# Side-chain preferences of a nanobody directed at a cupin domain

A loop tryptophan is the landmark of this site on the target, a cupin domain-containing protein. Its indole ring lies in a surface made mostly of loops, which also carry two consecutive prolines and several acidic residues.

Target sequence: MKASIAGVVASLPEIWRSRVLGTVGNANIKVIKMGGEGIPPEVHDDFDELLLVLDGELPLVVEGEQFTLKAGEYYFVPKGAWHSVPARSFGVLLLVDVGQGKPAAP

Starting nanobody sequence: QLQLVESGGGLVQAGGSLRLSCTASGSADVMGWFRQGPGKEREFVASISWSGRSTYYVDSVKGRFTISRDNAKNTLYLQMNSLKSEDTAVYYCAASTGSFDSGYAHWGKGTRVTVSS

Predicted complex (target, then binder):
């Protein structure tokens, strides 16, 4: 199925609210508009996450190191790494993750 | 419709301790504490991973505050020791949906902490 990312993004109602474009195996392919105050620190115990900037800029802090991804750049956030997005992000971000915070077995 | 209810706030003298609790109506991924002091914007305080094994603190509370969770009770805790007047704020419990893209999407109504000198 052919689709336009620009078309999907135009229909997104809010910043930081993703839309799943589809799945490959168990990986979710998502798109999101960036903006506003960004994302406070979070971590994922059990999966890695690809962040790829399609348009604009993503300031990113990973384990205390701050840098900015620009259009065409990507970063793999390894599982267990604390990361956050400071204010002043903008544009369109593609995310790939396995999409779900299932409890780890005790 | 995850609901978060904080408790444990109150008046305490500087140097004292308080323990905040937050009960969630169901399972949550990353949980955290935020606070909003008088005339200030809300700020991040601490977060804990779903497993409870990994924590993150803002520098101003490191060594004084301890975040923990009990997933059997869907409850998040914040042990606050060596309190300072600067810690005076409404403290909010927040939970993430487990994805980078939504951040902390669920919030409680807050519990007030006042630290007197």
């Amino acid at each position: 199925m052919k689709a336009s990312i620009a078309g999907v993004v135009a229909s997104l109602p809010e910043i930081w609210r993703s839309r799943v474009l589809g799945t490959v195996g168990n990986a979710n392919i998502k798109v999101i508009k960036m903006g506003g105050e960004g994302i406070p620190p979070e971590v994922h115990d059990d999966f890695d996450e690809l962040l790829l900037v399609l348009d604009g800029e993503l300031p990113l802090v990973v384990e205390g190191e701050q840098f900015t991804l620009k259009a065409g750049e990507y970063y793999f956030v390894p599982k267990g790494a604390w990361h956050s997005v400071p204010a002043r992000s903008f544009g369109v971000l593609l995310l790939v993750d396995v999409g779900q915070g299932k409890p780890a077995a005790p | 419709q995850l609901q978060l209810v904080e408790s444990g706030g109150g008046l305490v003298q500087a140097g004292g301790s308080l323990r905040l609790s937050c009960t969630a109506s169901g399972s949550a991924d990353v949980m955290g504490w935020f606070r909003q002091g008088p005339g200030k914007e809300r700020e991040f305080v601490a977060s804990i991973s779903w497993s409870g094994r990994s924590t993150y603190y803002v520098d101003s509370v490191k060594g004084r505050f301890t975040i923990s969770r009990d997933n059997a009770k869907n409850t998040l805790y914040l042990q606050m020791n060596s309190l300072k007047s600067e810690d005076t704020a409404v403290y909010y419990c927040a939970a993430s949906t487990g994805s980078f893209d939504s951040g902390y999407a669920h919030w409680g109504k807050g519990t007030r902490v006042t630290v007197s000198s």

All structures and binding effects described here are computed, and none is measured. Each round compares a variant of the binder with the running best. Both chains are numbered sequentially, without an antibody numbering scheme.

## 1. Binder positions 30 and 102

Asparagine in place of Val30, with isoleucine in place of Ser102, is predicted to be beneficial. Asn30 keeps valine's contact with target Val43, adds a hydrogen bond to its backbone and reaches Glu42. Where serine only grazes target Trp16, isoleucine nestles against Trp16, Ile32 and Ile39, a patch suited to a nonpolar side chain. Either gain could outweigh the contacts lost elsewhere, and both mutations are carried forward.

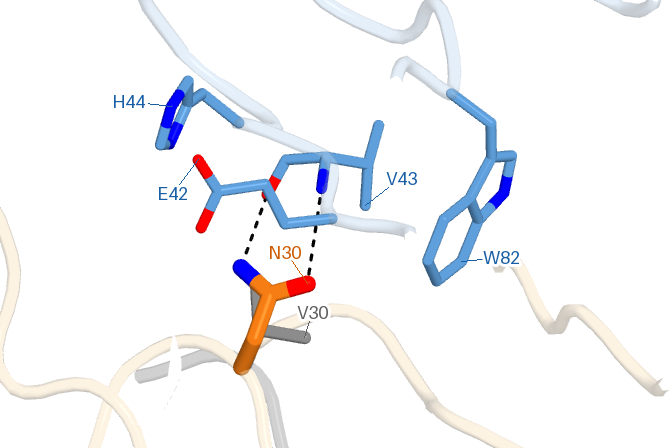
Asparagine (orange) in place of Val30 (gray), with target Glu42, Val43 and His44 (blue). Each close-up shows one of several predicted models, with close polar atoms joined by dashes; the discussion ignores those that don't recur across predictions.

## 2. Binder position 102

Methionine in place of Ile102 is predicted to be neutral. It covers the same hydrophobic patch and extends to target Leu95, but the extra reach apparently adds little. Isoleucine stays.

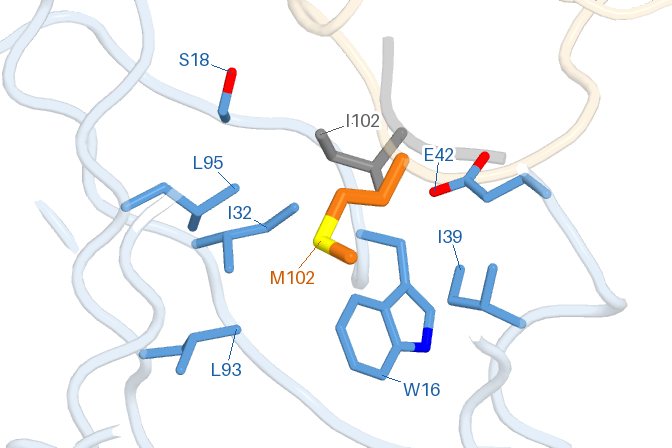
Methionine in place of Ile102, with target Trp16, Ile32, Ile39 and Leu95.

## 3. Binder positions 27 and 100

Threonine in place of Ser27 and tyrosine in place of Phe100 make no appreciable predicted difference. Neither residue at 27 holds a lasting contact. Position 100 trades packing against target Pro103 for backbone hydrogen bonds with Ser18. Neither mutation is kept.

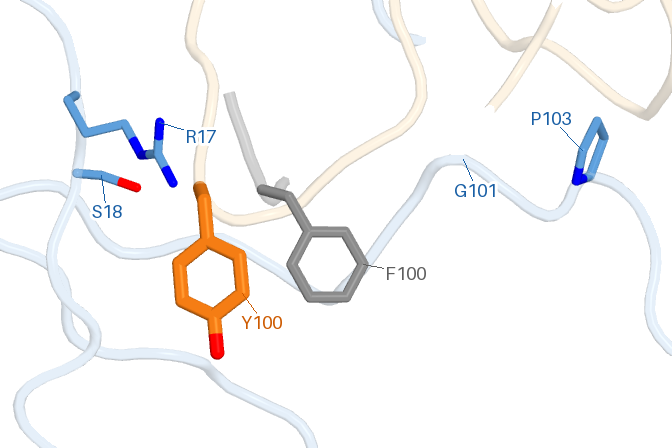
Tyrosine in place of Phe100, with target Arg17, Ser18 and Pro103.

## 4. Binder positions 99 and 102

With lysine in place of Ser99 and methionine in place of Ile102, the prediction is again neutral. Lysine preserves a backbone hydrogen bond to target Lys30 and adds contact with Gln100, while methionine again reaches target Leu95. Despite these additions, the running best stands.

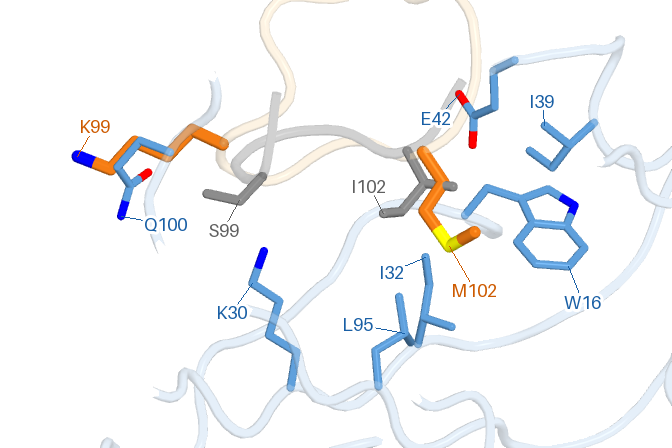
Lysine in place of Ser99 and methionine in place of Ile102, with target Trp16, Lys30, Leu95 and Gln100.

## 5. Binder positions 47 and 56

Valine in place of Ser47, with glutamate in place of Tyr56, is predicted to be deleterious. Both positions still touch target Trp82, but valine gains contact with target Pro41 while binder positions 56 and 104 lose it. A carboxylate probably suits these rings less than an aromatic side chain does, although valine may share the cost. The pair is dropped.

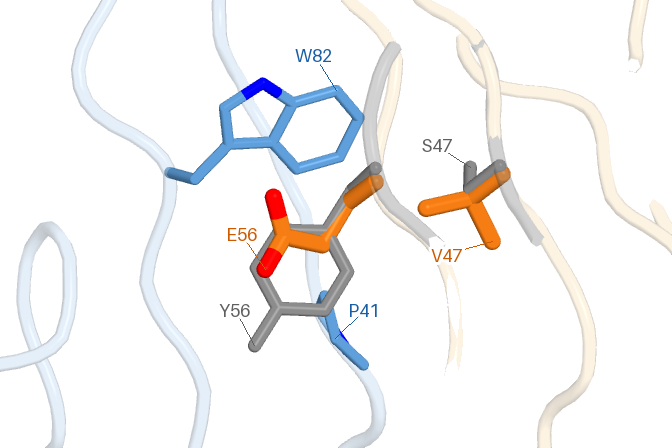
Glutamate in place of Tyr56 and valine in place of Ser47, with target Pro41 and Trp82.

## 6. Binder positions 47 and 104

Tyrosine in place of Ser47 and arginine in place of Tyr104 are together predicted to be strongly deleterious, and are discarded. The variant cannot be placed reliably, so its contacts are unknown. In the running best, Ser47 lies against target Trp82, and Tyr104 against target Pro40 and Pro41. Crowding at the first site and lost ring packing at the second are both plausible.

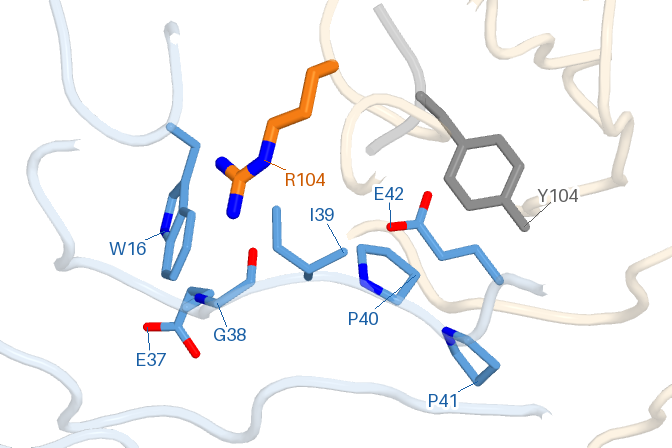
Arginine in place of Tyr104, laid onto the earlier design's pose, with target Pro40 and Pro41.

## 7. Binder positions 47 and 56

For leucine in place of Ser47 with phenylalanine in place of Tyr56, the predicted effect is strongly deleterious. Both positions keep their partners, yet the binder shifts, parting its Asn30 from target Glu42 and Val43 in packing terms, and its Phe44 from target Pro41. Leucine's bulk may be responsible, though the missing tyrosine hydroxyl cannot be excluded. Neither is retained.

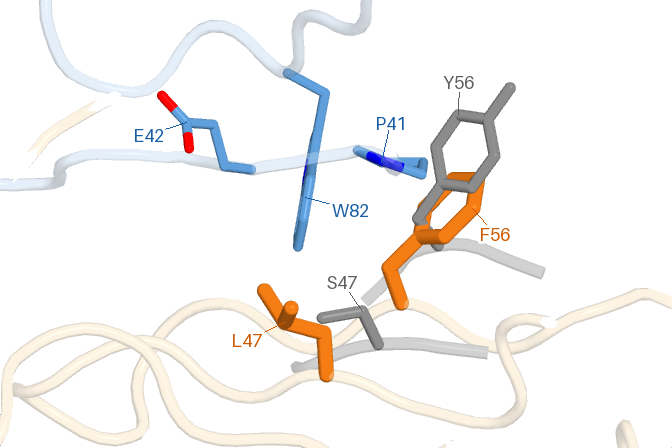
Phenylalanine in place of Tyr56 and leucine in place of Ser47, with target Pro41, Glu42 and Trp82.

## 8. Binder positions 30 and 50

Threonine in place of Asn30, with glycine in place of Trp50, is predicted to be neutral. Threonine keeps the hydrogen bond to the backbone of target Val43 but no longer packs against that residue. Glycine preserves the main-chain bond to target Asp45. The running best is unchanged.

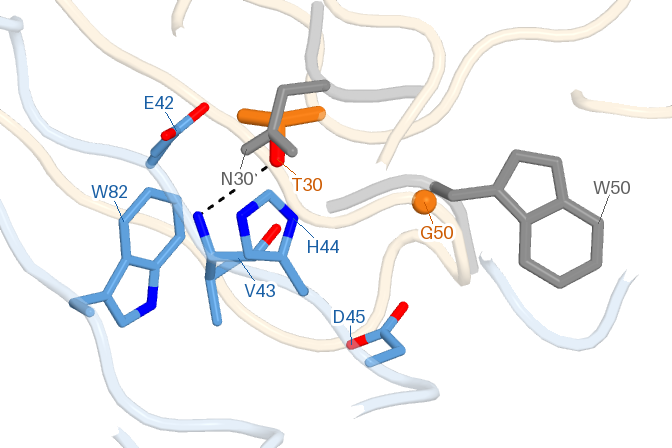
Threonine in place of Asn30 and glycine in place of Trp50, with target Glu42, Val43 and Asp45.

## 9. Binder position 50

On its own, glycine in place of Trp50 is predicted to be beneficial, and it is adopted. The bond to target Asp45 needs no side chain and survives. The binder shifts, bringing its Phe100 against target Lys30 and Lys102, but its Asp29 near the like-charged Asp45. Less bulk or greater flexibility may let the loop settle. The comparison with round 8 suggests that Thr30 cancels this benefit.

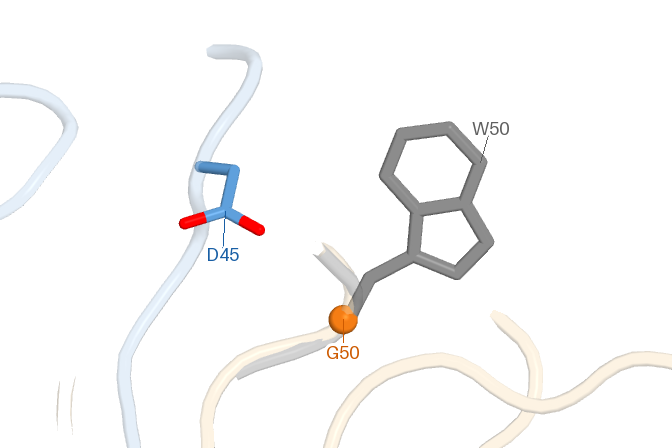
Glycine in place of Trp50, with target Asp45.

## 10. Binder position 104

Leucine in place of Tyr104 is predicted to be strongly deleterious. Tyrosine rests on target Pro40 and Pro41 and hydrogen-bonds to the Pro41 backbone. Leucine does neither, meeting target Trp16 in a shifted pose. Hydrophobicity alone seems a poor substitute for a flat ring bearing a hydroxyl, and tyrosine stays.

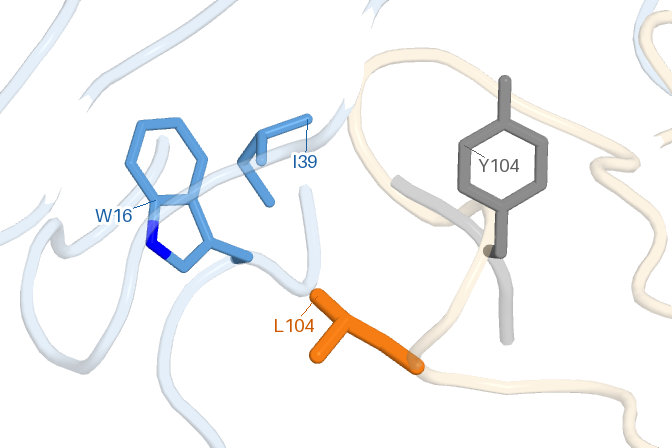
Leucine in place of Tyr104, with target Trp16 and Ile39 and the old binder laid onto the new pose.

## 11. Binder position 100

Aspartate in place of Phe100 leaves predicted binding essentially unchanged and is not kept. Phenylalanine touches target Val20, Asn28, Lys30 and the stretch from Gln100 to Pro103, whereas aspartate finds no stable partner. The contacts do not explain this tolerance.

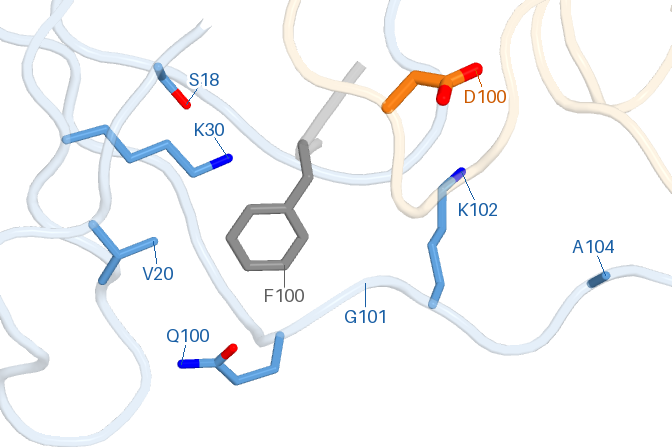
Aspartate in place of Phe100, with target Val20, Lys30, Gln100 and Lys102.

## 12. Binder positions 47 and 101

Alanine in place of Ser47, with arginine in place of Asp101, is predicted to be beneficial. Alanine remains small and keeps the contact with target Trp82. Aspartate only brushes target Ala104, whereas arginine forms a salt bridge with target Glu14. The pose also shifts, and the backbone of binder Phe100 bonds to target Ser18. Charge pairing is a plausible contributor, but neither mutation is tested alone. Both join the running best.

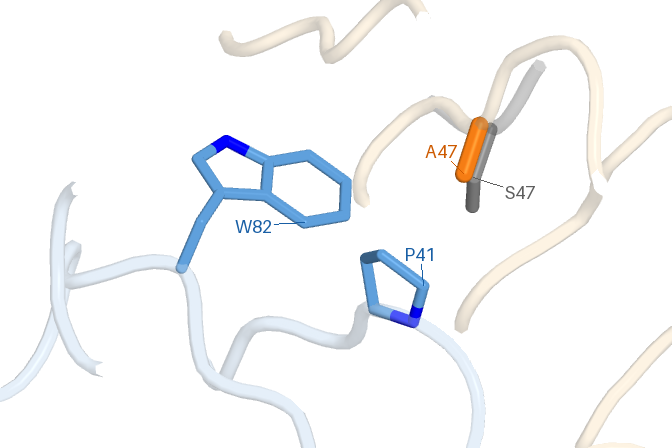
Alanine in place of Ser47, with target Pro41 and Trp82.

## 13. Binder position 56

Tryptophan in place of Tyr56 has a neutral predicted effect. The larger ring still covers target Pro41 and Trp82 and also reaches Glu63 and Gly64. Tyrosine appears to supply enough aromatic surface already, and it remains.

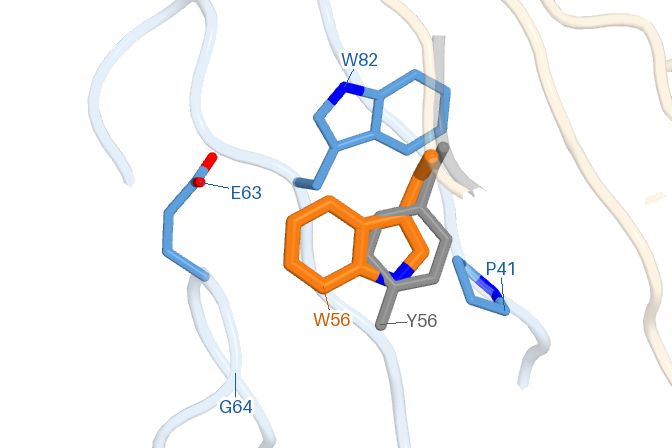
Tryptophan in place of Tyr56, with target Pro41, Glu63, Gly64 and Trp82.

## 14. Binder positions 30 and 103

Tyrosine in place of Asn30, with lysine in place of Gly103, is predicted to be strongly deleterious. Tyrosine bonds to target Glu42 but abandons Val43, and lysine, like glycine, makes only glancing contacts. The binder moves, losing its salt bridge to target Glu14 and its backbone pairing with Trp16 and Ser18. Added bulk at either position could displace it. Both mutations are dropped.

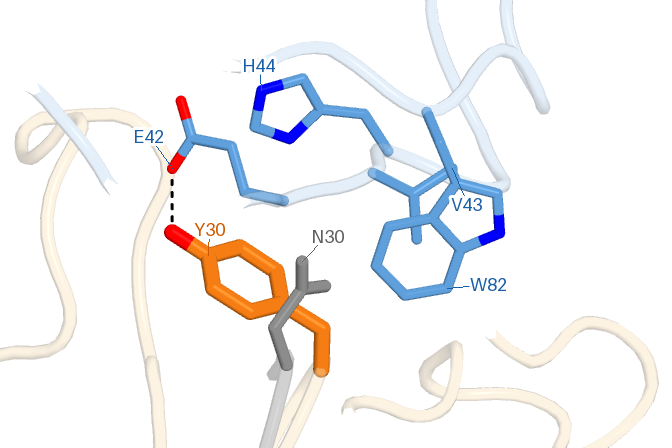
Tyrosine in place of Asn30, with target Glu42, Val43 and His44.

## 15. Binder positions 49 and 101

With lysine in place of Ser49 and glycine in place of Arg101, the prediction is strongly deleterious. Lysine replaces serine's hydrogen bond to target Asp45 with a salt bridge, but the pose changes and binder Ser51 loses its bonds to that carboxylate. Glycine forfeits the bridge to target Glu14. Either loss may matter, and the running best stands.

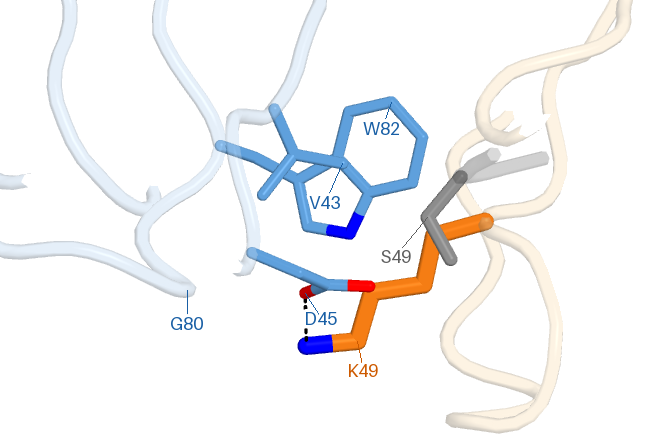
Lysine in place of Ser49, with target Val43, Asp45 and Trp82.

## 16. Binder positions 54 and 101

Arginine in place of Ser54 and tyrosine in place of Arg101 are jointly predicted to be neutral. Arg54 gives up serine's hydrogen bond to target Trp82 but still lies against it and gains a salt bridge to Asp45. Tyr101 exchanges the bridge to target Glu14 for a hydrogen bond and packing. Gains and losses may balance, and neither mutation is kept.

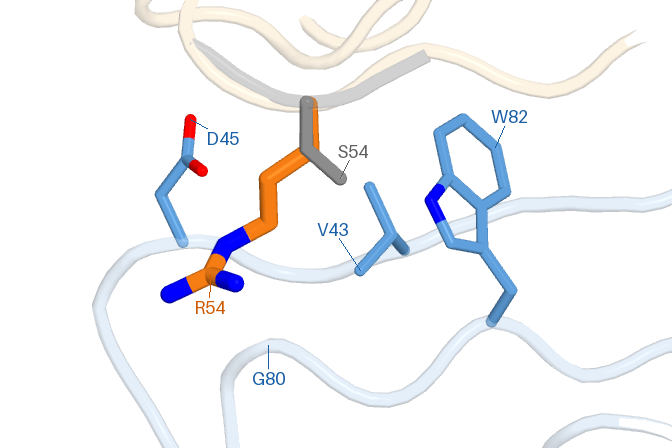
Arginine in place of Ser54, with target Val43, Asp45, Gly80 and Trp82.

## 17. Binder positions 49 and 54

Threonine in place of Ser49, with methionine in place of Ser54, is predicted to be strongly deleterious. Both pack against the target, but the serines' respective hydrogen bonds to its Asp45 and Trp82 disappear, as does the backbone bond from binder Ser51 to Asp45. Packing apparently cannot replace this polar network, and the pair is discarded.

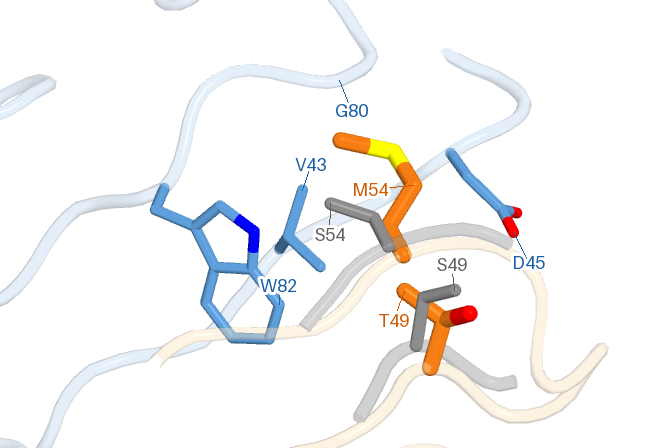
Methionine in place of Ser54 and threonine in place of Ser49, with target Val43, Asp45, Gly80 and Trp82.

## What the predictions favor

The best design overall comes from round 12. It carries Asn30, Ala47, Gly50, Arg101 and Ile102, has a confidently modelled interface, and is predicted to bind far better than the start.

Final sequence: QLQLVESGGGLVQAGGSLRLSCTASGSADNMGWFRQGPGKEREFVAAISGSGRSTYYVDSVKGRFTISRDNAKNTLYLQMNSLKSEDTAVYYCAASTGSFRIGYAHWGKGTRVTVSS

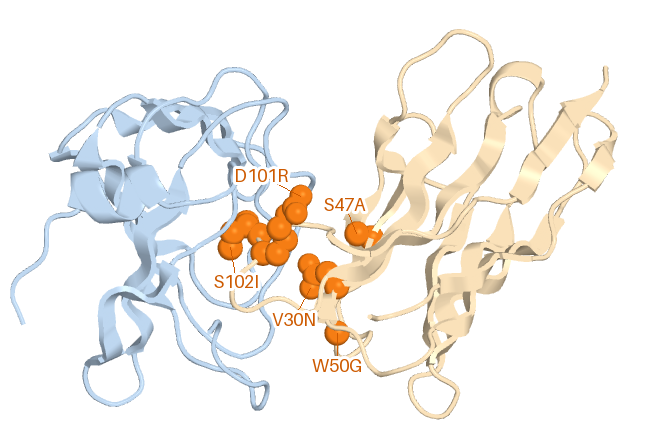
The final complex, with the target pale blue, the binder pale orange and side chains that differ from the start as orange spheres.

The predictions favor aromatic rings against the target's Pro40, Pro41 and Trp82: tyrosine at binder position 104 and tyrosine or tryptophan at 56, alongside Phe34 and Phe44. Isoleucine or methionine at 102 suits the hydrophobic patch around target Trp16. Compact polar residues supply hydrogen bonds, from Asn30 to the target's Val43 backbone and from Ser49 and Ser51 to its Asp45. Glycine is preferred to tryptophan at 50, while 101 accommodates a charged or hydrogen-bonding partner for target Glu14. Binder position 100 is tolerant, however extensive its contacts look.

The clearest thing to avoid is replacing Tyr104. Paired mutations also argue, less directly, against larger side chains at 47 and 49, glutamate at 56, methionine at 54, and bulk at 30 or 103. Across these variants, the predictions favor preserving ring packing and hydrogen bonds over simply adding contacts.